Scientist: This site on a pyridoxamine 5'-phosphate oxidase family protein from Candidatus Binatus sp. mixes phenylalanines and prolines with charged side chains. How does a nanobody cover the greasy parts while satisfying the polar groups beside them?

The target sequence: MEAAQKDRVAAMLAEVQVAILVTQGDQWPTATMQAFAETPEFDLLFIMNDTTEKFQNLLKHPHVTVFLDAREKGKVETFEISRLLIQGVAIEVERESAEWDAMKAVFLKKSPFEAPFFKFPTLRMMRVRPKRLSYAGADRVAFKVEF

The starting nanobody: EVQLVESGGGLVQAGDSLRLSCTASGRTSNIILVAWFRQAPGKEREFVSVILRDGSGSDYADSVRGRFSISADSAKNTVYLQMNSLKPEDTAVYYCAVREKSGDDPYDYFGLFTHWGQGTQVTVSS

Computed backbone of the complex, before any changes:
Amino acid sequence: MEAAQKDRVAAMLAEVQVAILVTQGDQWPTATMQAFAETPEFDLLFIMNDTTEKFQNLLKHPHVTVFLDAREKGKVETFEISRLLIQGVAIEVERESAEWDAMKAVFLKKSPFEAPFFKFPTLRMMRVRPKRLSYAGADRVAFKVEF
Amino acid sequence: EVQLVESGGGLVQAGDSLRLSCTASGRTSNIILVAWFRQAPGKEREFVSVILRDGSGSDYADSVRGRFSISADSAKNTVYLQMNSLKPEDTAVYYCAVREKSGDDPYDYFGLFTHWGQGTQVTVSS
Repeated sequence: MEAAQKDRVAAMLAEVQVAILVTQGDQWPTATMQAFAETPEFDLLFIMNDTTEKFQNLLKHPHVTVFLDAREKGKVETFEISRLLIQGVAIEVERESAEWDAMKAVFLKKSPFEAPFFKFPTLRMMRVRPKRLSYAGADRVAFKVEF
Repeated sequence: EVQLVESGGGLVQAGDSLRLSCTASGRTSNIILVAWFRQAPGKEREFVSVILRDGSGSDYADSVRGRFSISADSAKNTVYLQMNSLKPEDTAVYYCAVREKSGDDPYDYFGLFTHWGQGTQVTVSS
């Protein structure tokens, strides 16, 4: 990934607070709209309750699609909306690990209002490692990256 | 439907204290957390503090940590924001917002707030 491409992806991830997480169910995929946080390596962090369908799906099928767009800052009528699609593999961040503490800090820096939920033992964190991404900017710059 | 009313704003001097209240009415049984946000003129709305409905967990933005305190009275459907050691940069309209649980999956709304109050003005003169 070229430096200019990295800058575009990083800027969009920083700007957008909510993504669509698509997980693979037994018959249908499940799409949920939720907060995320990004790492400098473009891993995506998601929190969820361990009783949710999306968590149960991830136990069986760790491949996910994540979609986000900047439509609130764009022009919908002319389709001048930056969009990012990321396909990757979700790996659970183990509670009471050093990785948990580090990734909790990354997540709460972006979404501090979620902090009270971290006391619940049913809360799980998934770290999505990107394998592919597709970017399309409101300015018509577009590219795809394989990892 | 939930309705939120903020109160307790006003004009104070630097170093003073104020206590804001956010009272919820209507269908309040699904509220799971309450947050305070603020917006200064020409700036984006920013997070201030959050508390779980039952008062069991809370947190603060770094800019107010140690000066502001959030508490809940779940019997009164009211959340309080005690603001101490106020500074001119705390001048803003303060909004409370709530997140409600969804039916079968209450955690599908991480990152979202379902209702917002009209706001209360806090002005801190130097």

Colleague: Nothing here has been made or assayed; structures and outcomes alike are computed. Numbering is sequential along each chain, not by an antibody scheme. Initially, the binder's CDR1 and CDR2 loops lie along the target's largely helical stretch from P112 to F120, while CDR3 forms salt bridges with target E114 and K54. Each mutant is compared with the parent sequence, the best design so far.

Scientist: What happens with L52Q and R99K?

Colleague: Computed binding goes down sharply. In the parent, L52 rests on target P116, F117 and F120, and R99 pairs with target E114. Glutamine may be too polar for that patch, but the mutant has no reliable pose, and either swap could be responsible.

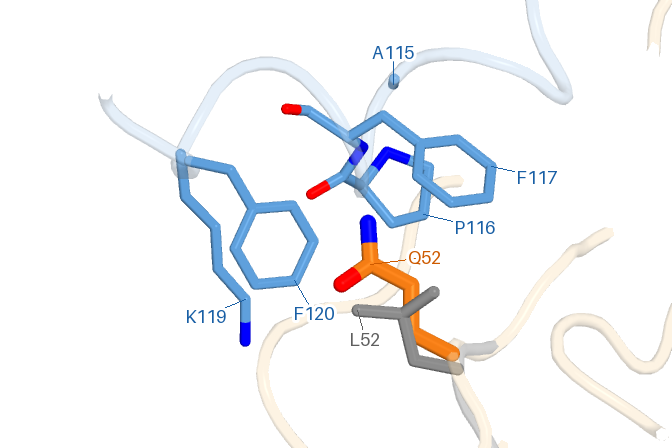
L52Q laid onto the parent's pose near target P116, F117 and F120, with the old side chain gray, the new one orange and target residues blue. In every panel, a dashed line is a polar contact in that particular model; the discussion ignores those that don't recur across predictions.

Scientist: How about I32F with D108W?

Colleague: That mutant ranks far lower. Binder position 32 touches target F117 either way. Tryptophan at 108 reaches target N49 and L123 but gives up the aspartate's contact with T32 and salt bridge to K54, while binder D105 leaves target T52. The new packing probably cannot repay those losses.

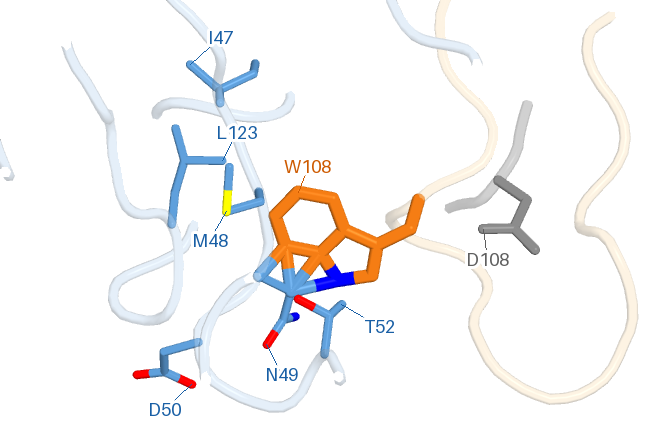
D108W near target N49, T52 and L123, with the old binder laid onto the new pose.

Scientist: And R99H with F110T?

Colleague: It is a much poorer predicted binder, with no dependable placement. Histidine is shorter than arginine and mostly neutral, so it may not sustain the bridge to target E114. Binder F110 only grazes target M33, so its contacts explain little.

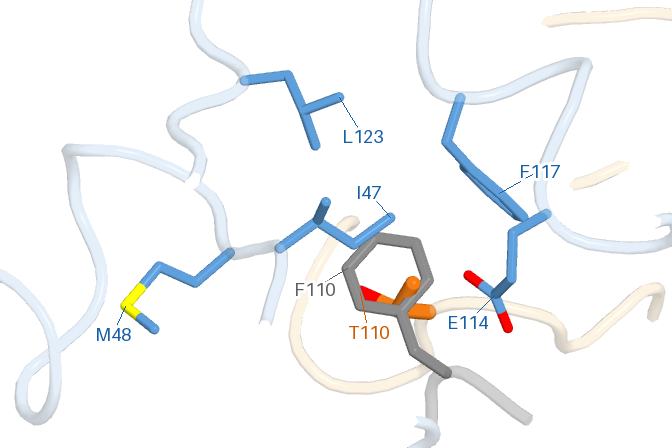
F110T, shown with target I47, M48, E114, F117 and L123.

Scientist: What do F110K and G111H do?

Colleague: The modelled interface deteriorates badly. Neither original residue has much contact with the target, and the mutant's pose is uncertain, so contacts don't explain it. Replacing a ring and a flexible glycine might disturb the shape of CDR3.

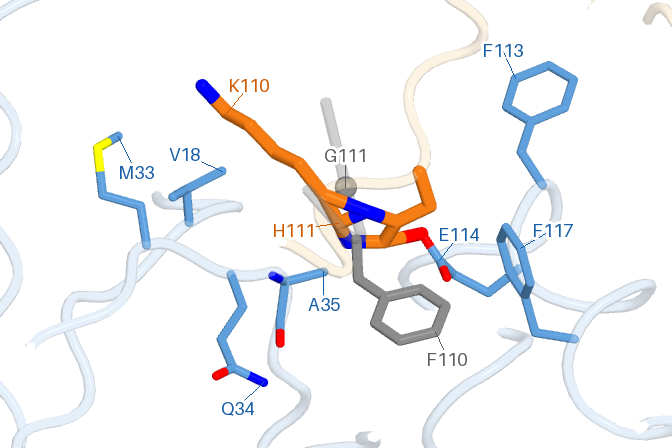
F110K and G111H, shown with target V18, M33, A35 and F113.

Scientist: Suppose the swaps are L52S and F113L.

Colleague: The result is far inferior by the score. No trustworthy pose emerges, but both swaps shrink nonpolar contact residues: binder L52 covers target P116, F117 and F120, and binder F113 meets the target's own F113. Lost packing is a plausible cause.

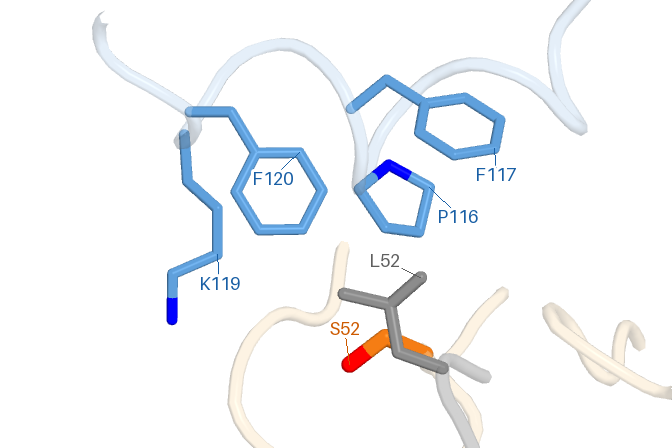
L52S beside target P116, F117, K119 and F120.

Scientist: What about G57S with Y107F?

Colleague: Computed binding goes up, and this becomes the parent sequence. Where glycine only brushes target P116 and K119, serine sits against both and hydrogen-bonds to the P116 backbone. Binder Y107 touches target N49 and F117; phenylalanine adds I47, M48 and L123, plus a backbone hydrogen bond to K54. Shedding the hydroxyl may let the ring settle among nonpolar neighbors. Binder D105 also gains a hydrogen bond to target N49, and binder L112 reaches target A35. Neither swap can take sole credit.

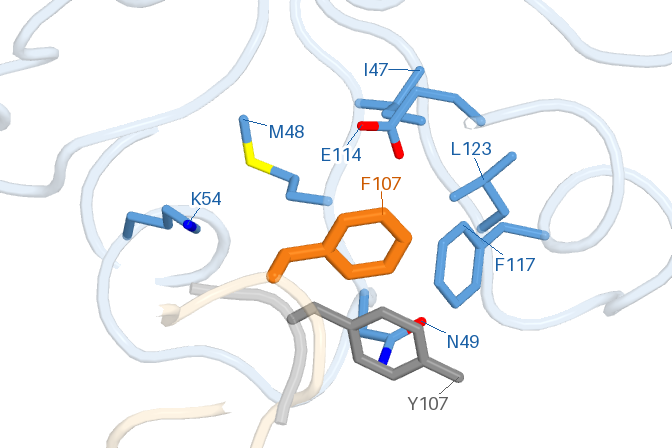
Y107F among target I47, M48, N49, K54, F117 and L123.

Scientist: And F107Y together with L112G?

Colleague: This mutant ranks lower. The restored tyrosine loses target I47, M48 and the backbone bond to K54. Glycine at 112 gives up leucine's hold on target V18, A35 and F113, so thinner packing at both places likely contributes.

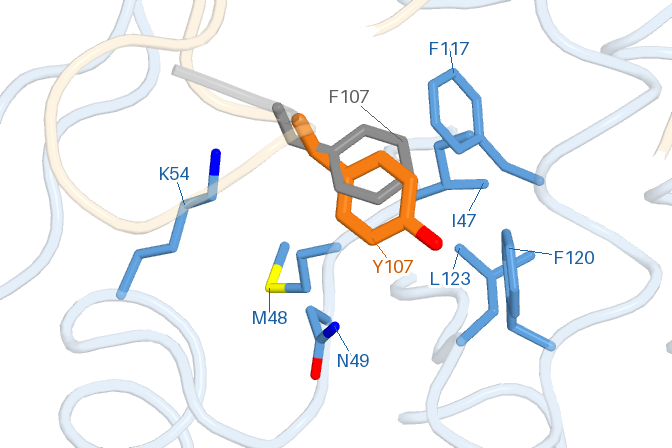
F107Y among target I47, M48, N49, K54, F117 and L123.

Scientist: How do R99K and L112F fare?

Colleague: Computed binding falls steeply. Lysine keeps the bridge to target E114, but phenylalanine at 112 meets target M33 instead of V18, A35 and F113, suggesting that the ring fits poorly in leucine's place. The hydrogen bonds from binder S57 and D105 also disappear.

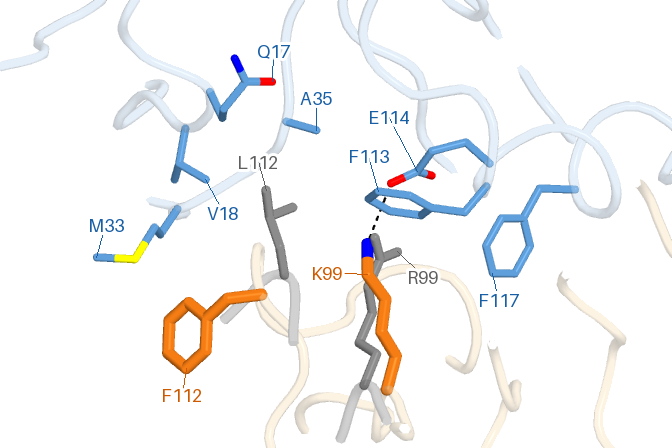
L112F and R99K, shown with target V18, M33, A35, F113 and E114.

Scientist: What comes of L52V with L112K?

Colleague: A much poorer predicted binder. The shorter valine retains target F120 but misses P116 and F117. Lysine at 112 finds no lasting contact, perhaps because its charge is unsuited to leucine's nonpolar patch. Binder D105 gains a salt bridge to target K54, but hydrogen bonds from binder S56, D105 and F107 are lost.

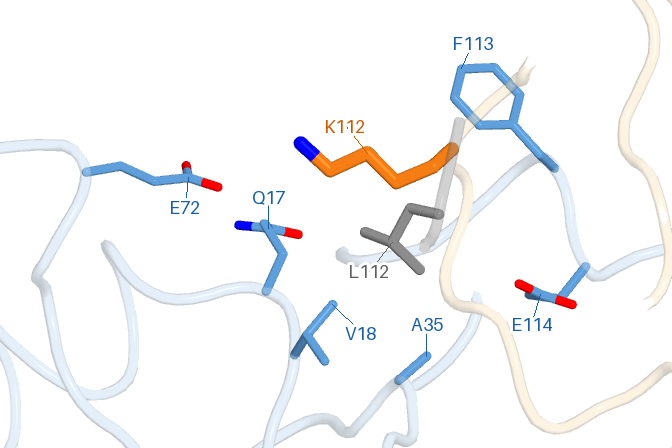
L112K, shown with target Q17, V18, A35 and F113.

Scientist: And V50S with F110Y?

Colleague: The modelled interface improves, so both swaps join the parent sequence. Serine keeps valine's contacts with target F113 and P116 and adds a hydrogen bond to that phenylalanine's backbone. Elsewhere, binder I32, L33 and F107 pick up target F117, P116 and F120, respectively. The new bond is an appealing explanation, since neither ring at 110 steadily touches the target, but tyrosine could help indirectly.

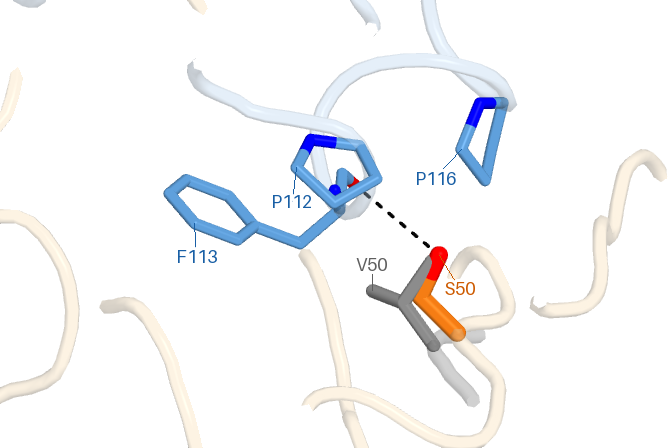
V50S beside target P112, F113 and P116.

Scientist: What if R99K is paired with L112A?

Colleague: That is inferior by the score. This time lysine lies against target F113 without bridging to E114. Alanine seems too short to reach target Q17, V18, A35 and F113 as leucine does, and binder F107 loses its backbone bond to target K54.

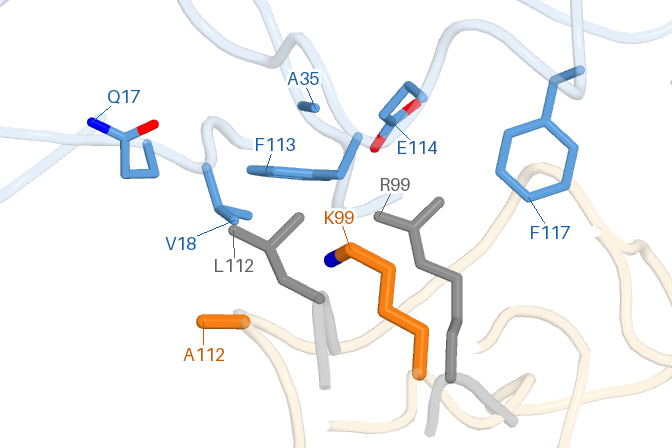
R99K and L112A, shown with target Q17, V18, A35, F113 and E114.

Scientist: How about L52F and S57V?

Colleague: The mutant ranks far lower and cannot be placed with confidence. Valine lacks the hydroxyl that suits serine to the target's P116 backbone. Phenylalanine keeps binder position 52 hydrophobic, but may be too bulky against target P116, F117 and F120.

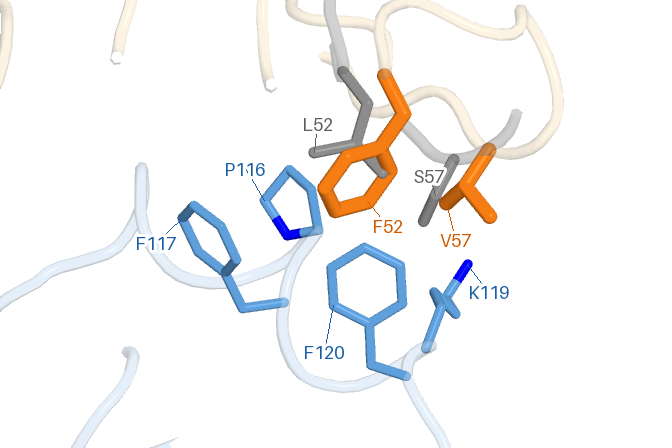
L52F and S57V near target P116, F117, K119 and F120.

Scientist: What happens with S57G and D108S?

Colleague: Computed binding goes down. Glycine loses the hydrogen bond to target P116 and only skims P116 and K119. Serine at 108 still reaches target K54, but through a hydrogen bond, expected to be weaker than the salt bridge it replaces. Binder S50 also slips off target P116, and binder F107 loses its backbone bond.

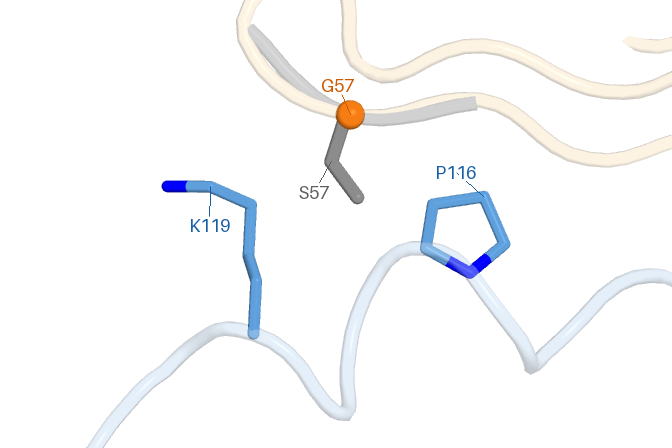
S57G beside target P116 and K119.

Scientist: What do R99L and F107W give?

Colleague: A large drop in computed binding. Leucine cannot form a salt bridge with target E114, and tryptophan may overfill the space that binder F107 occupies among target I47, M48, F117 and L123. Without a credible pose, both explanations remain inferences.

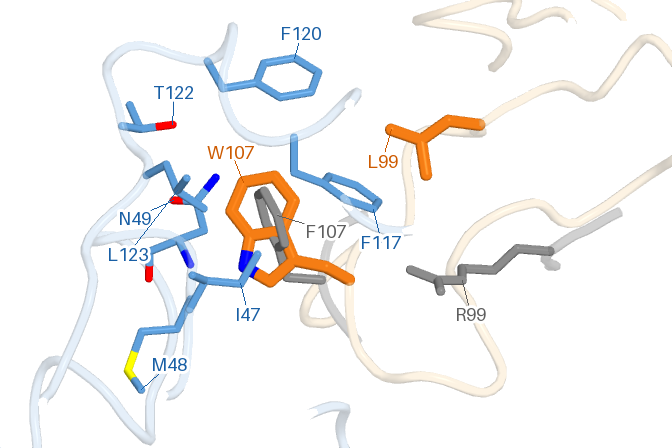
F107W and R99L, shown with target I47, M48, N49, F117, F120 and L123.

Scientist: What about L33K with S58T?

Colleague: It is far inferior by the score, with no settled pose. Binder L33 lies on target P116 and F117, where burying a charge would likely be costly. Binder S58 hardly meets target P116, so contacts say little about its swap.

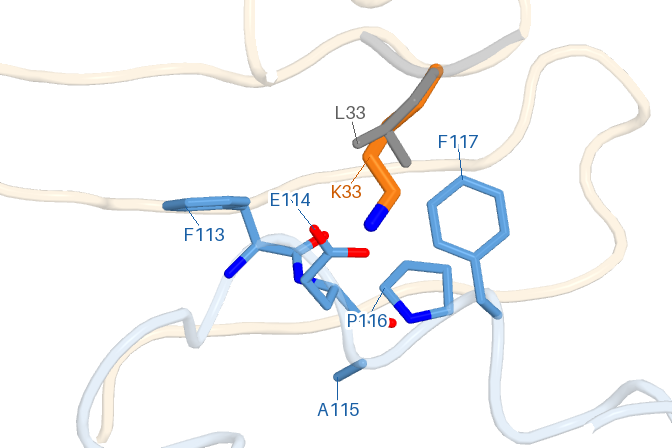
L33K laid onto the parent's pose near target F113, P116 and F117.

Scientist: How do Y109K and L112Y fare?

Colleague: The modelled interface deteriorates greatly. Binder Y109 rests on target Q34 and hydrogen-bonds to the A35 backbone; lysine keeps neither. Tyrosine at 112 merely grazes target V18, so both swaps appear to cost contact with these strands.

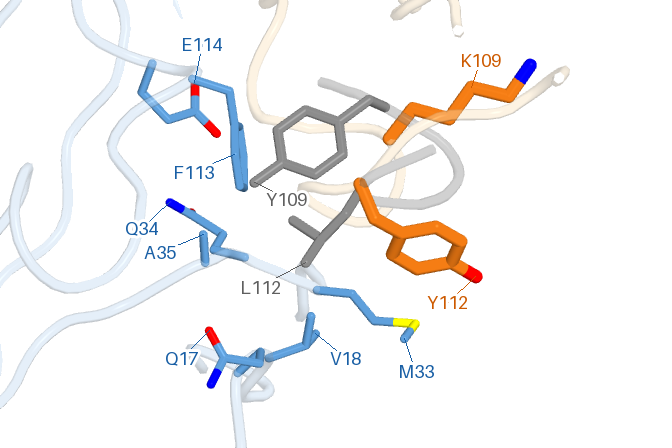
L112Y and Y109K, shown with target Q17, V18, Q34, A35 and F113.

Scientist: And L52Y with F107I?

Colleague: It is a much poorer predicted binder, and its pose is unresolved. Tyrosine may crowd target P116, F117 and F120, while branched isoleucine probably cannot match the broad reach of the binder's F107 ring.

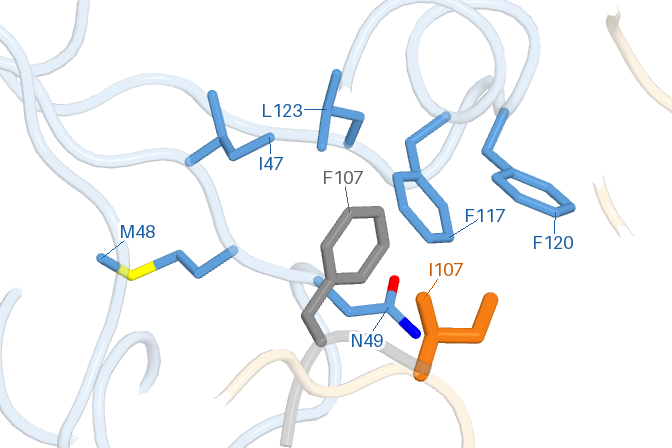
F107I laid onto the parent's pose among target I47, M48, N49, F117, F120 and L123.

Scientist: Which design ranks highest overall?

Colleague: The one carrying V50S, G57S, Y107F and F110Y, which outranks the start and has a confidently predicted interface: EVQLVESGGGLVQAGDSLRLSCTASGRTSNIILVAWFRQAPGKEREFVSSILRDGSSSDYADSVRGRFSISADSAKNTVYLQMNSLKPEDTAVYYCAVREKSGDDPFDYYGLFTHWGQGTQVTVSS

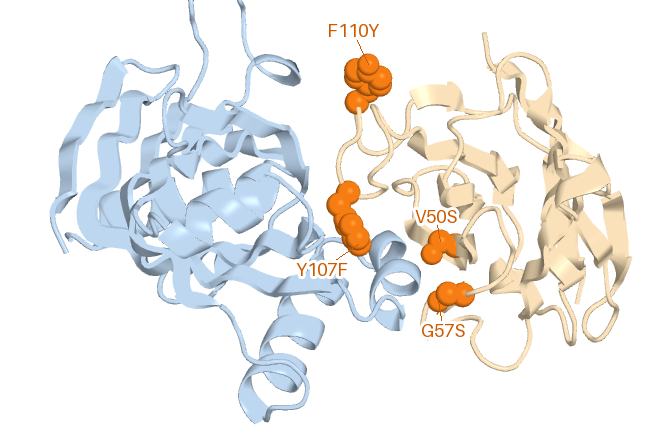
The whole final complex, with the target pale blue, the binder pale orange and the side chains changed from the start as orange spheres.

Scientist: So what does this target want from a binder?

Colleague: The predictions favor closely fitted nonpolar side chains: binder I32, L33 and L52 around target P116 and F117, binder F47 and F113 against target F113, phenylalanine at 107 among target I47, M48 and L123, and leucine at 112 over target V18 and A35. Around these, they favor serines at binder 50 and 57 and tyrosine at 109 bonding to the target's backbone, with binder R99 and D108 pairing with target E114 and K54.

They disfavor shrinking or enlarging binder L52 or L112, putting lysine on the nonpolar patches, and giving up either salt bridge. Because every mutant carries two swaps, each single-position preference is an inference.